Redesigning a minibinder for the Cas6/Cse3/CasE protein of Moritella, round by round

The target is the Type I-E CRISPR-associated protein Cas6/Cse3/CasE from an unclassified Moritella; proteins of this family cut CRISPR RNA precursors into short guide RNAs. The sequence used here may be only one domain of it.

Target sequence: MLYEYILNSDLDPNEVYNLHQKVMDHYTAGGDAIVESGGNKRPIWRSMPSENGCMLLVRSLAKPLSETPSILSRELQHTLNDEVRFNVRLSLSERKPVFDDNNVQIKTTEKIVHRDNVHQWLSELLFKHGLELENCSLISECKIPMKKKKYYIIAADFVFNAKIVDLEKFEYAYKYGIGRQKAFGFGLLLGGK

The binder was a minibinder of 63 residues, built from three helices.

Starting binder sequence: DKEFEELFDKLYKRIKKILEKKKGPLTISEDFFIRVAIFYALILIELGEDPDKVIEKAVDLLE

In silico complex, binder last:
């Protein structure tokens, strides 16, 4: 059983830390999250701009503690060899710690996926998740500053067509998201059948 | 921008109606994809691309 719902916020769609906290407030009772640490019931989400801030789609296996009028539940109905089309926001960069000779962290560096490698990178990522990439388009790219600009997430929005070549891996990816930085609104597969 | 938002609402309602006629009721995920696609299409129009071509491509992207 998969739960999906809409949240509205006056936050900027790229205030990803604050939006993460807003989402997690729906899964937190008395300061404790109800999402099991060993279970993959952690919500994933996607933001987009709206008139006075942003809109979020939240997807989770756990029912949120706060009920909203928009909450719907459903089961996935995909089959092997289905042709699917998704939009997904992915992080093309990640934070890398740097250590001194004594294994003490001294700084963090940013590592990015280069533009020339993006199609191959996406193809490999999707294949790990039971999807054979047929084509893709990068429809938006932006830079999100993190932790007082100590590093940046390079956010990229793709639209892609793919075939489901492993149904179990695909269903896992749909439920739990793909790629890195999922806590910050990346990796949610939008659309599909 | 009020003009942007009005155009967004018009396109969203029109495209949603077209897709629901073809596919039946849409999931929240499919509805959100429509919104994202239209938002970026309107950005391209503001940047000077031909509105008719951009809208046609956005519909193709969603079908």
């Amino acid at each position: 059983m998969l739960y999906e719902y809409i949240l509205n916020s006056d936050l900027d769609p790229n205030e990803v830390y604050n939006l993460h906290q807003k989402v997690m407030d729906h899964y937190t009772a008395g300061g404790d999250a109800i999402v099991e640490s060993g279970g993959n019931k952690r919500p994933i989400w996607r933001s987009m701009p709206s008139e006075n801030g942003c809109m979020l789609l939240v997807r989770s296996l756990a029912k949120p503690l706060s009920e909203t009028p928009s909450i719907l539940s459903r089961e996935l109905q995909h089959t092997l060899n289905d042709e699917v089309r998704f939009n997904v926001r992915l992080s093309l960069s990640e934070r890398k710690p740097v250590f001194d000779d004594n294994n003490v962290q001294i700084k963090t560096t940013e590592k990015i996926v280069h533009r020339d490698n993006v199609h191959q990178w996406l193809s490999e990522l999707l294949f790990k998740h039971g999807l054979e990439l047929e084509n893709c388009s990068l429809i938006s790219e932006c830079k999100i500053p993190m932790k007082k600009k100590k590093y940046y997430i390079i956010a990229a929005d793709f639209v892609f067509n793919a075939k489901i070549v492993d149904l179990e891996k695909f269903e896992y990816a749909y439920k739990y998201g793909i790629g890195r930085q999922k806590a910050f609104g990346f990796g949610l597969l939008l659309g599909g059948k | 921008d009020k003009e942007f938002e009005e155009l967004f609402d018009k396109l969203y309602k029109r495209i949603k109606k077209i897709l629901e006629k073809k596919k039946g009721p849409l999931t929240i995920s499919e509805d959100f994809f429509i919104r994202v696609a239209i938002f970026y299409a309107l950005i391209l129009i503001e940047l000077g691309e031909d509105p008719d071509k951009v809208i046609e491509k956005a519909v193709d992207l969603l079908e």

The site on the target was mostly strand. Its greasy center was formed by the target's Ile6, Met48, Met55, Leu56, Leu57 and Leu190, with Arg59, Arg85, Glu51 and Lys193 adding charge around it. The binder met this surface mainly with helix 2. There, the binder's Phe32 sat over the greasy center, Phe33 lay against the target's Arg85, Phe86, Asn87 and Val159, and Ser29 hydrogen-bonded to Arg59 and to the backbone of Gly191. From helix 3, the backbones of the binder's Asp60 and Leu61 hydrogen-bonded to the target's Arg85.

Structures and effects alike were calculated by computer; nothing here was measured at the bench. In each round, substitutions were made in the best design so far, called the parent, and the result was compared with it.

1. The first round tested L44R + E63F, on helix 2 and in the loop at the binder's end. With both applied, binding to the target was predicted to be greatly enhanced, and this variant became the new parent. Leu44 had made no steady contact with the target, and Arg44 only brushed the target's Leu138 and Ile139. Residue 63 grazed the target's Arg85 both as glutamate and as phenylalanine. Elsewhere, the binder's Val36 gained contact with the target's Arg46, while Tyr40 lost its hydrogen bond to Asp157. These small shifts do not account for so large a gain, and the two substitutions were not separated.

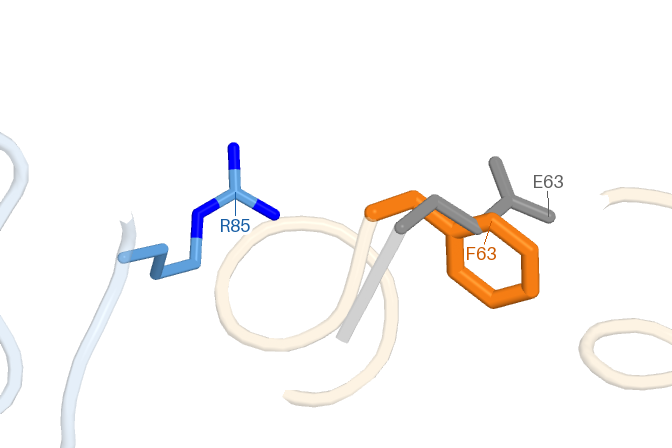
Close-up of E63F near the target's Arg85, with the old side chain in gray, the new one in orange and the target in blue. Only one of the repeated predictions is pictured each time, with dashes for its possible hydrogen bonds; the text follows the consensus of the predictions, so the two can differ.

2. The next round tested F33M + R35F + L62Y. Next to the parent, this variant was predicted to bind the target worse, so the parent stayed. Phe33 had rested against the target's Arg85, Phe86, Asn87, Val159, Leu190 and Gly191; Met33 kept only Leu190 and Gly191. Phe35 still covered Met48 and Met55, as Arg35 had. At position 62 on helix 3, a backbone hydrogen bond to Arg85 gave way to tyrosine contacts with Asn87 and Val159. The loss of a flat aromatic ring at position 33 may have contributed, but three changes came together.

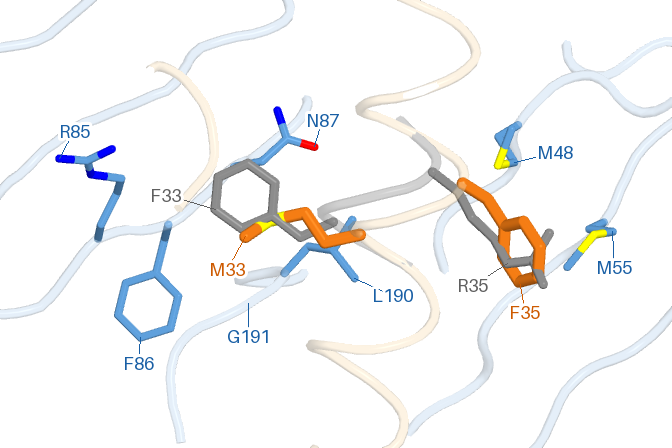
Close-up of F33M + R35F beside the target's Met48, Met55, Arg85, Phe86, Asn87, Leu190 and Gly191.

3. This round tested S29R + F63H. Incorporating them was predicted to reduce affinity greatly, and the parent was kept. Ser29, on helix 2, had hydrogen-bonded to the target's Arg59 and to the backbone of Gly191. With the substitutions in place, the modelling could not settle on a reliable arrangement of the two proteins, so no new contacts can be read. Arginine is much larger than serine and carries the same charge as Arg59, which probably made it a poor replacement there. The part played by His63 is unknown.

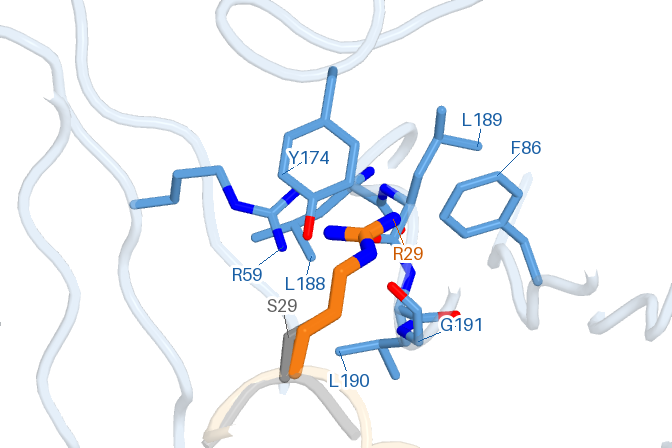
Close-up of S29R laid onto the earlier design's pose, near the target's Arg59, Leu189, Leu190 and Gly191.

4. Here the substitutions were F39Y + K57R. Binding to the target under this pair was predicted to be preserved, at about the parent's level, and the parent did not change. Phe39, on helix 2, had lain against the target's Met48 and Pro49, and Tyr39 did the same. Position 57, on helix 3, touched nothing steadily as either lysine or arginine. Tyrosine keeps the aromatic ring of phenylalanine, which plausibly explains why so little changed.

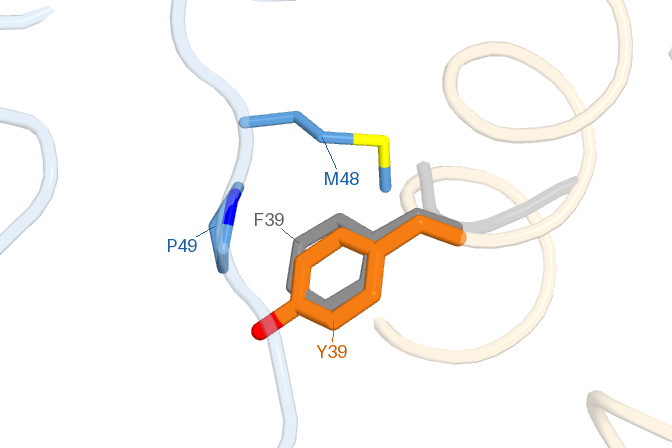
Close-up of F39Y against the target's Met48 and Pro49.

5. Three helix 2 positions changed in this round: S29Q + F32T + R35W. The modelling suggested that the set compromised binding severely, so it was dropped. In the parent, Ser29 held its hydrogen bonds to the target's Arg59 and Gly191, Phe32 covered a broad patch from Ile6 to Leu190, and Arg35 lay over Met48 and Met55. The variant gave no dependable pose. Threonine is much smaller than phenylalanine and probably could not fill the same greasy patch, though the other two changes may share the blame.

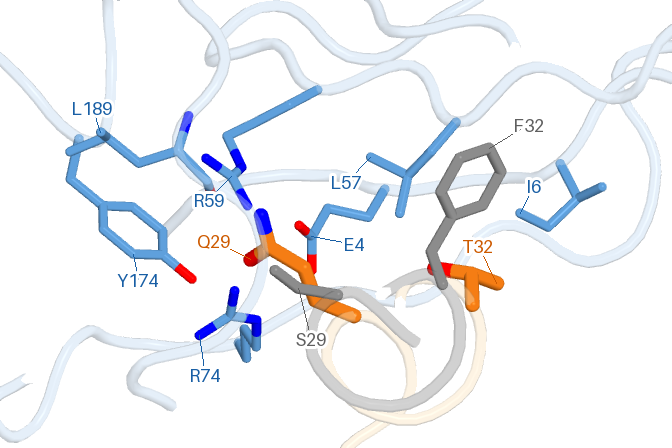
Close-up of S29Q + F32T laid onto the earlier design's pose, near the target's Ile6, Leu57, Arg59 and Arg74.

6. This round tested E5N + F32M + F39Y. With these applied, binding to the target was predicted to be enhanced, and the variant became the new parent. Glu5, on helix 1, had sat close to the target's Glu51, two like charges together; Asn5 kept the contact without the charge, which may have eased repulsion. Met32 still covered Met48, Met55, Leu56, Leu57 and Leu190, but gave up Ile6, Arg46 and Ser47. Tyr39 kept Pro49 and lost Met48. The gain belongs to the set, since no variant tested E5N or F32M alone.

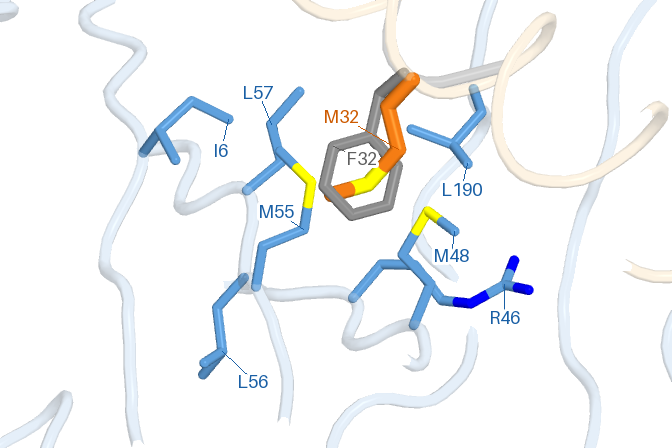
Close-up of F32M over the target's Met48, Met55, Leu56, Leu57 and Leu190.

7. The substitutions here were E30V + F63M. Next to the parent, this variant was predicted to bind the target far worse, and it was not carried forward. Glu30, on helix 2, had touched the target's Gly191 and Lys193; Val30 kept only Gly191. Residue 63 grazed Arg85 before and after, and the binder's Ile28 lost its contact with Tyr5. Valine cannot offer the negative charge that glutamate placed near Lys193, a likely part of the loss, although F63M was never tested apart from it.

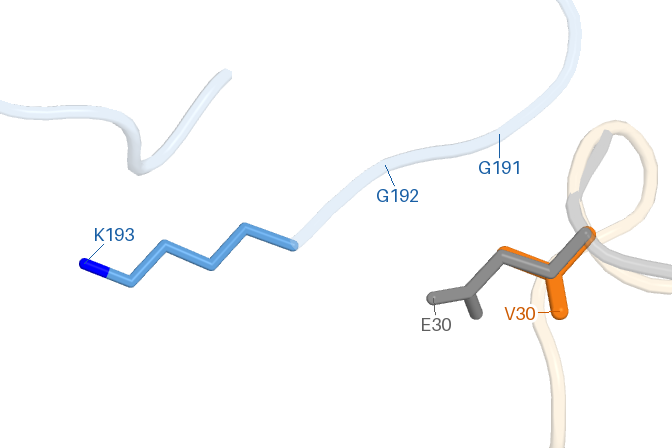
Close-up of E30V near the target's Gly191, Gly192 and Lys193.

8. This round tested F33Y + D60E. Incorporating both was predicted not to alter affinity noticeably, and the parent remained. Tyr33 kept every contact of Phe33, with the target's Arg85, Phe86, Asn87, Val159 and Leu190, and added Gly191. Glu60, on helix 3, kept the backbone hydrogen bond to Arg85. The binder's Lys57 also gained a hydrogen bond to Ser137, with no visible benefit overall. Both swaps were conservative: one kept the aromatic ring, the other the negative charge.

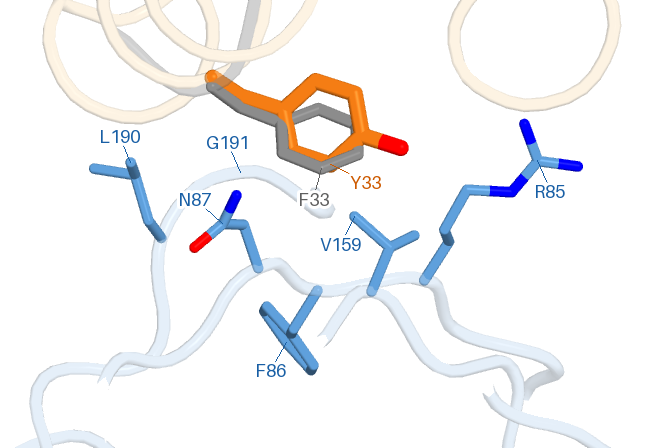
Close-up of F33Y beside the target's Arg85, Phe86, Asn87, Val159, Leu190 and Gly191.

9. Two greasy residues of helix 2 were exchanged for close relatives: I28L + V36I. Binding to the target was predicted to be about as good as the parent's, which stayed in place. Leu28 kept the target's Glu4, Tyr5, Ile6 and Leu57 and reached Leu72 as well. Ile36 kept Met48 and added Arg46, which Met32 now touched too. The extra contacts brought no clear predicted gain, perhaps because the side chains are so alike in size and greasiness.

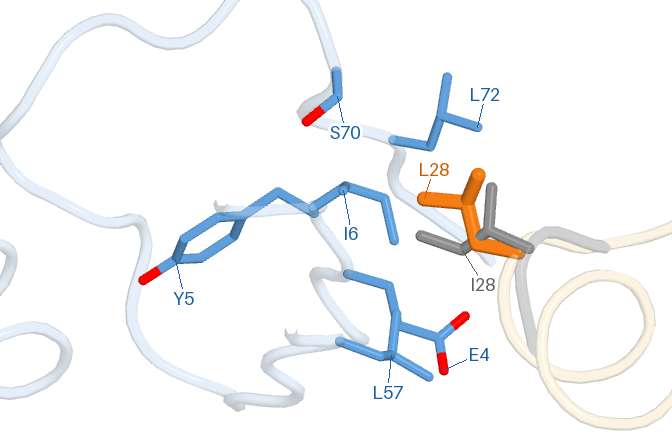
Close-up of I28L among the target's Glu4, Tyr5, Ile6, Leu57 and Leu72.

10. This round tested V36I + E46M + K57W. The modelling suggested a neutral effect, and the parent was retained. Ile36 lay against the target's Met48, as Val36 had. Position 46, near the end of helix 2, had no steady contact as glutamate or methionine. Trp57 newly covered Ile139, as did the binder's Leu61, and Met32 picked up Arg46. Why these additions did not help is not clear from the contacts.

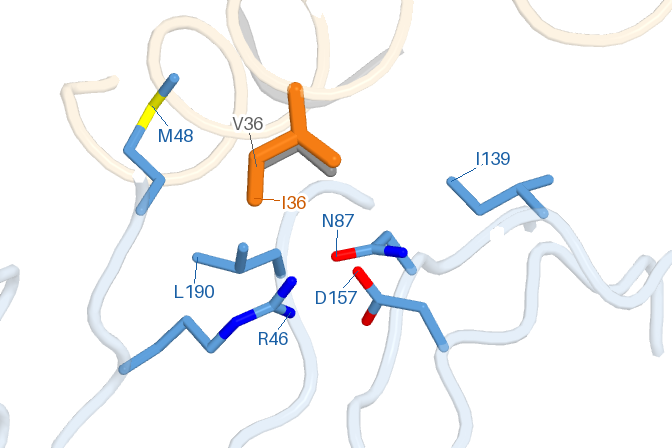
Close-up of V36I near the target's Arg46, Met48 and Leu190.

11. Helix 2 was changed at two places: I28L + Y40Q. With these applied, binding to the target was presumably maintained, and the parent stood. Leu28 again kept the contacts of isoleucine and added the target's Leu72. Tyr40 had rested against Ser140, whereas Gln40 touched Ile139 instead. The binder's Glu30 lost Gly191 and Phe33 lost Val159, yet the prediction hardly moved. Position 40 apparently does not need an aromatic ring.

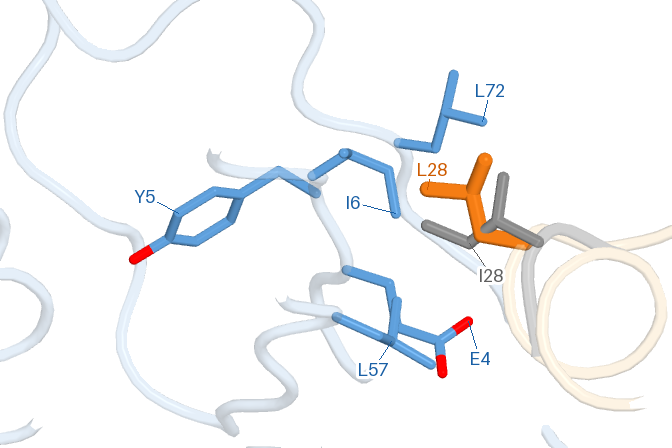
Close-up of I28L among the target's Glu4, Tyr5, Ile6, Leu57 and Leu72.

12. This round tested V36I + Y40Q. Next to the parent, the variant was predicted to bind the target about equally well, so nothing was carried forward. Ile36 kept the target's Met48 and gained Arg46, while Gln40 held the contact with Ser140 that Tyr40 had made. Each swap preserved its main neighbor, which fits the unchanged prediction.

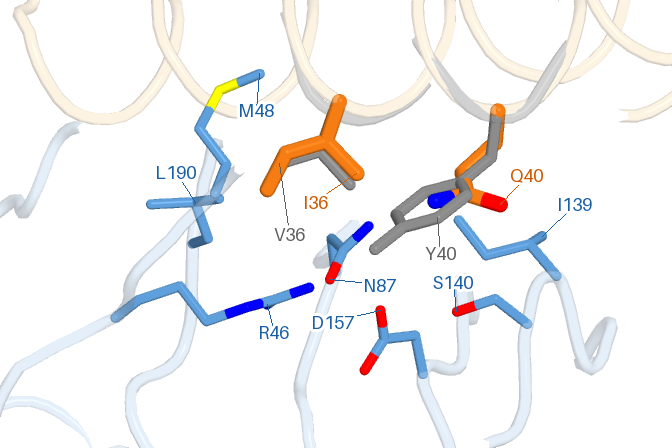
Close-up of V36I + Y40Q near the target's Arg46, Met48, Ile139 and Ser140.

13. The substitutions D60V + L62Q fell on helix 3. Incorporating them was predicted to reduce affinity, and the parent was kept. Asp60 had made a backbone hydrogen bond to the target's Arg85; Val60 only skimmed that residue. Gln62 gained a backbone hydrogen bond to Arg85, where Leu62 had merely grazed it, and the binder's Ile28 lost Tyr5. Valine also removed a negative charge near a positive arginine, a plausible cost, though the pair was not separated.

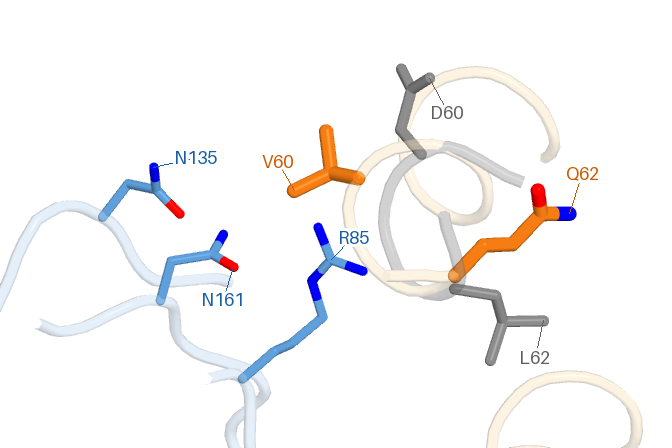
Close-up of D60V + L62Q near the target's Arg85, Asn135 and Asn161.

14. This round tested I18M + I28L + V36I. Binding to the target was predicted to be preserved, and the parent did not change. Position 18, on helix 1, had no steady contact with the target before or after. Leu28 again added the target's Leu72, and Ile36 added Arg46 while keeping Met48. All three swaps exchanged one greasy side chain for another, which probably explains the small effect.

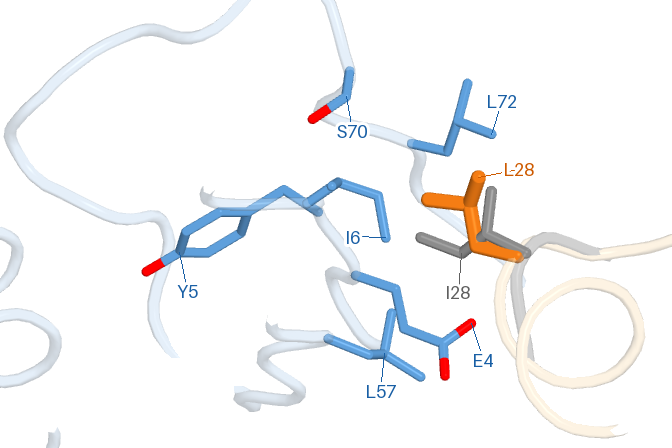
Close-up of I28L among the target's Glu4, Tyr5, Ile6, Leu57 and Leu72.

15. This round tested F8Y + V36I + L47A. The modelling suggested that the set compromised binding severely, and the parent was kept. Phe8, on helix 1, and Leu47, at the end of helix 2, had no steady contact with the target, and Val36 lay against Met48. No trustworthy pose emerged for the variant. V36I had been neutral in every earlier set, so suspicion falls on F8Y, L47A or both. Contacts cannot explain the loss; the two residues may instead support the binder's own fold.

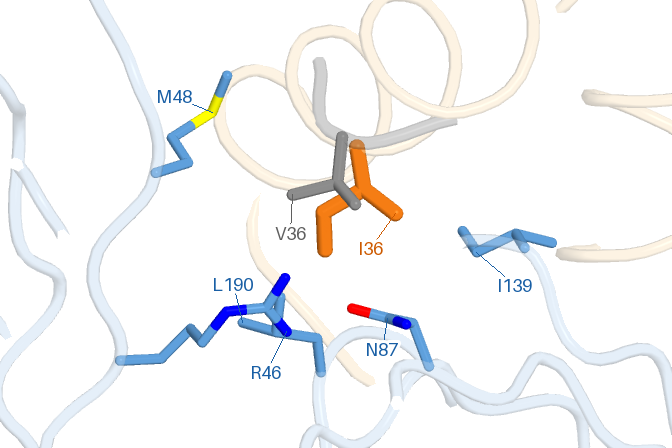
Close-up of V36I laid onto the earlier design's pose, near the target's Arg46, Met48 and Leu190.

The best design overall was the variant from round 6, which carries L44R + E63F + E5N + F32M + F39Y and was predicted to bind far better than the starting design. In its final model, Arg44 hydrogen-bonded to the backbone of the target's Leu138 and Ile139.

Final binder sequence: DKEFNELFDKLYKRIKKILEKKKGPLTISEDMFIRVAIYYALIRIELGEDPDKVIEKAVDLLF

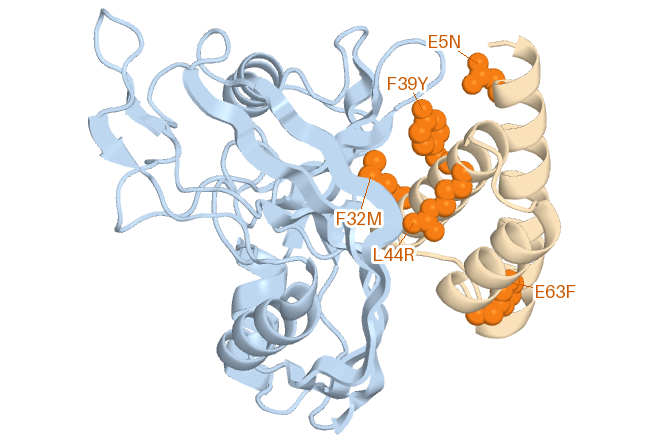
The whole final complex, with the target in pale blue, the binder in pale orange and the side chains that differ from the start as orange spheres.

What this target wants from a binder, as far as the predictions go, is a helix that is greasy in the middle and polar or charged at chosen points. Over the target's Met48, Met55, Leu56, Leu57 and Leu190, they favor a large greasy side chain at position 32; methionine and phenylalanine both gave confident models, while threonine appeared only in a set that failed badly. Position 33 favors an aromatic ring, phenylalanine or tyrosine, against Arg85, Phe86 and Asn87. Position 28 accepts isoleucine or leucine, and position 36 valine or isoleucine.

Small, polar Ser29 looks worth keeping beside Arg59 and Gly191, since both larger replacements came in sets predicted to be far worse. A negative charge is favored at position 30, near Lys193, and at position 60, near Arg85, where aspartate and glutamate served alike. Near Glu51, uncharged Asn5 seems preferable to glutamate. Arg44 and Phe63 are favored as a pair, without knowing which matters more. Arg35 is best left alone, as its replacements appeared only in losing sets.

Positions 39 and 40 look forgiving: the first took phenylalanine or tyrosine, the second tyrosine or glutamine. Above all, the predictions advise against shrinking position 32, enlarging position 29 or removing the charges at 30 and 60. They also urge caution with Phe8 and Leu47, which do not touch the target. Most of these lessons rest on substitutions made together, so each is a lead to test singly.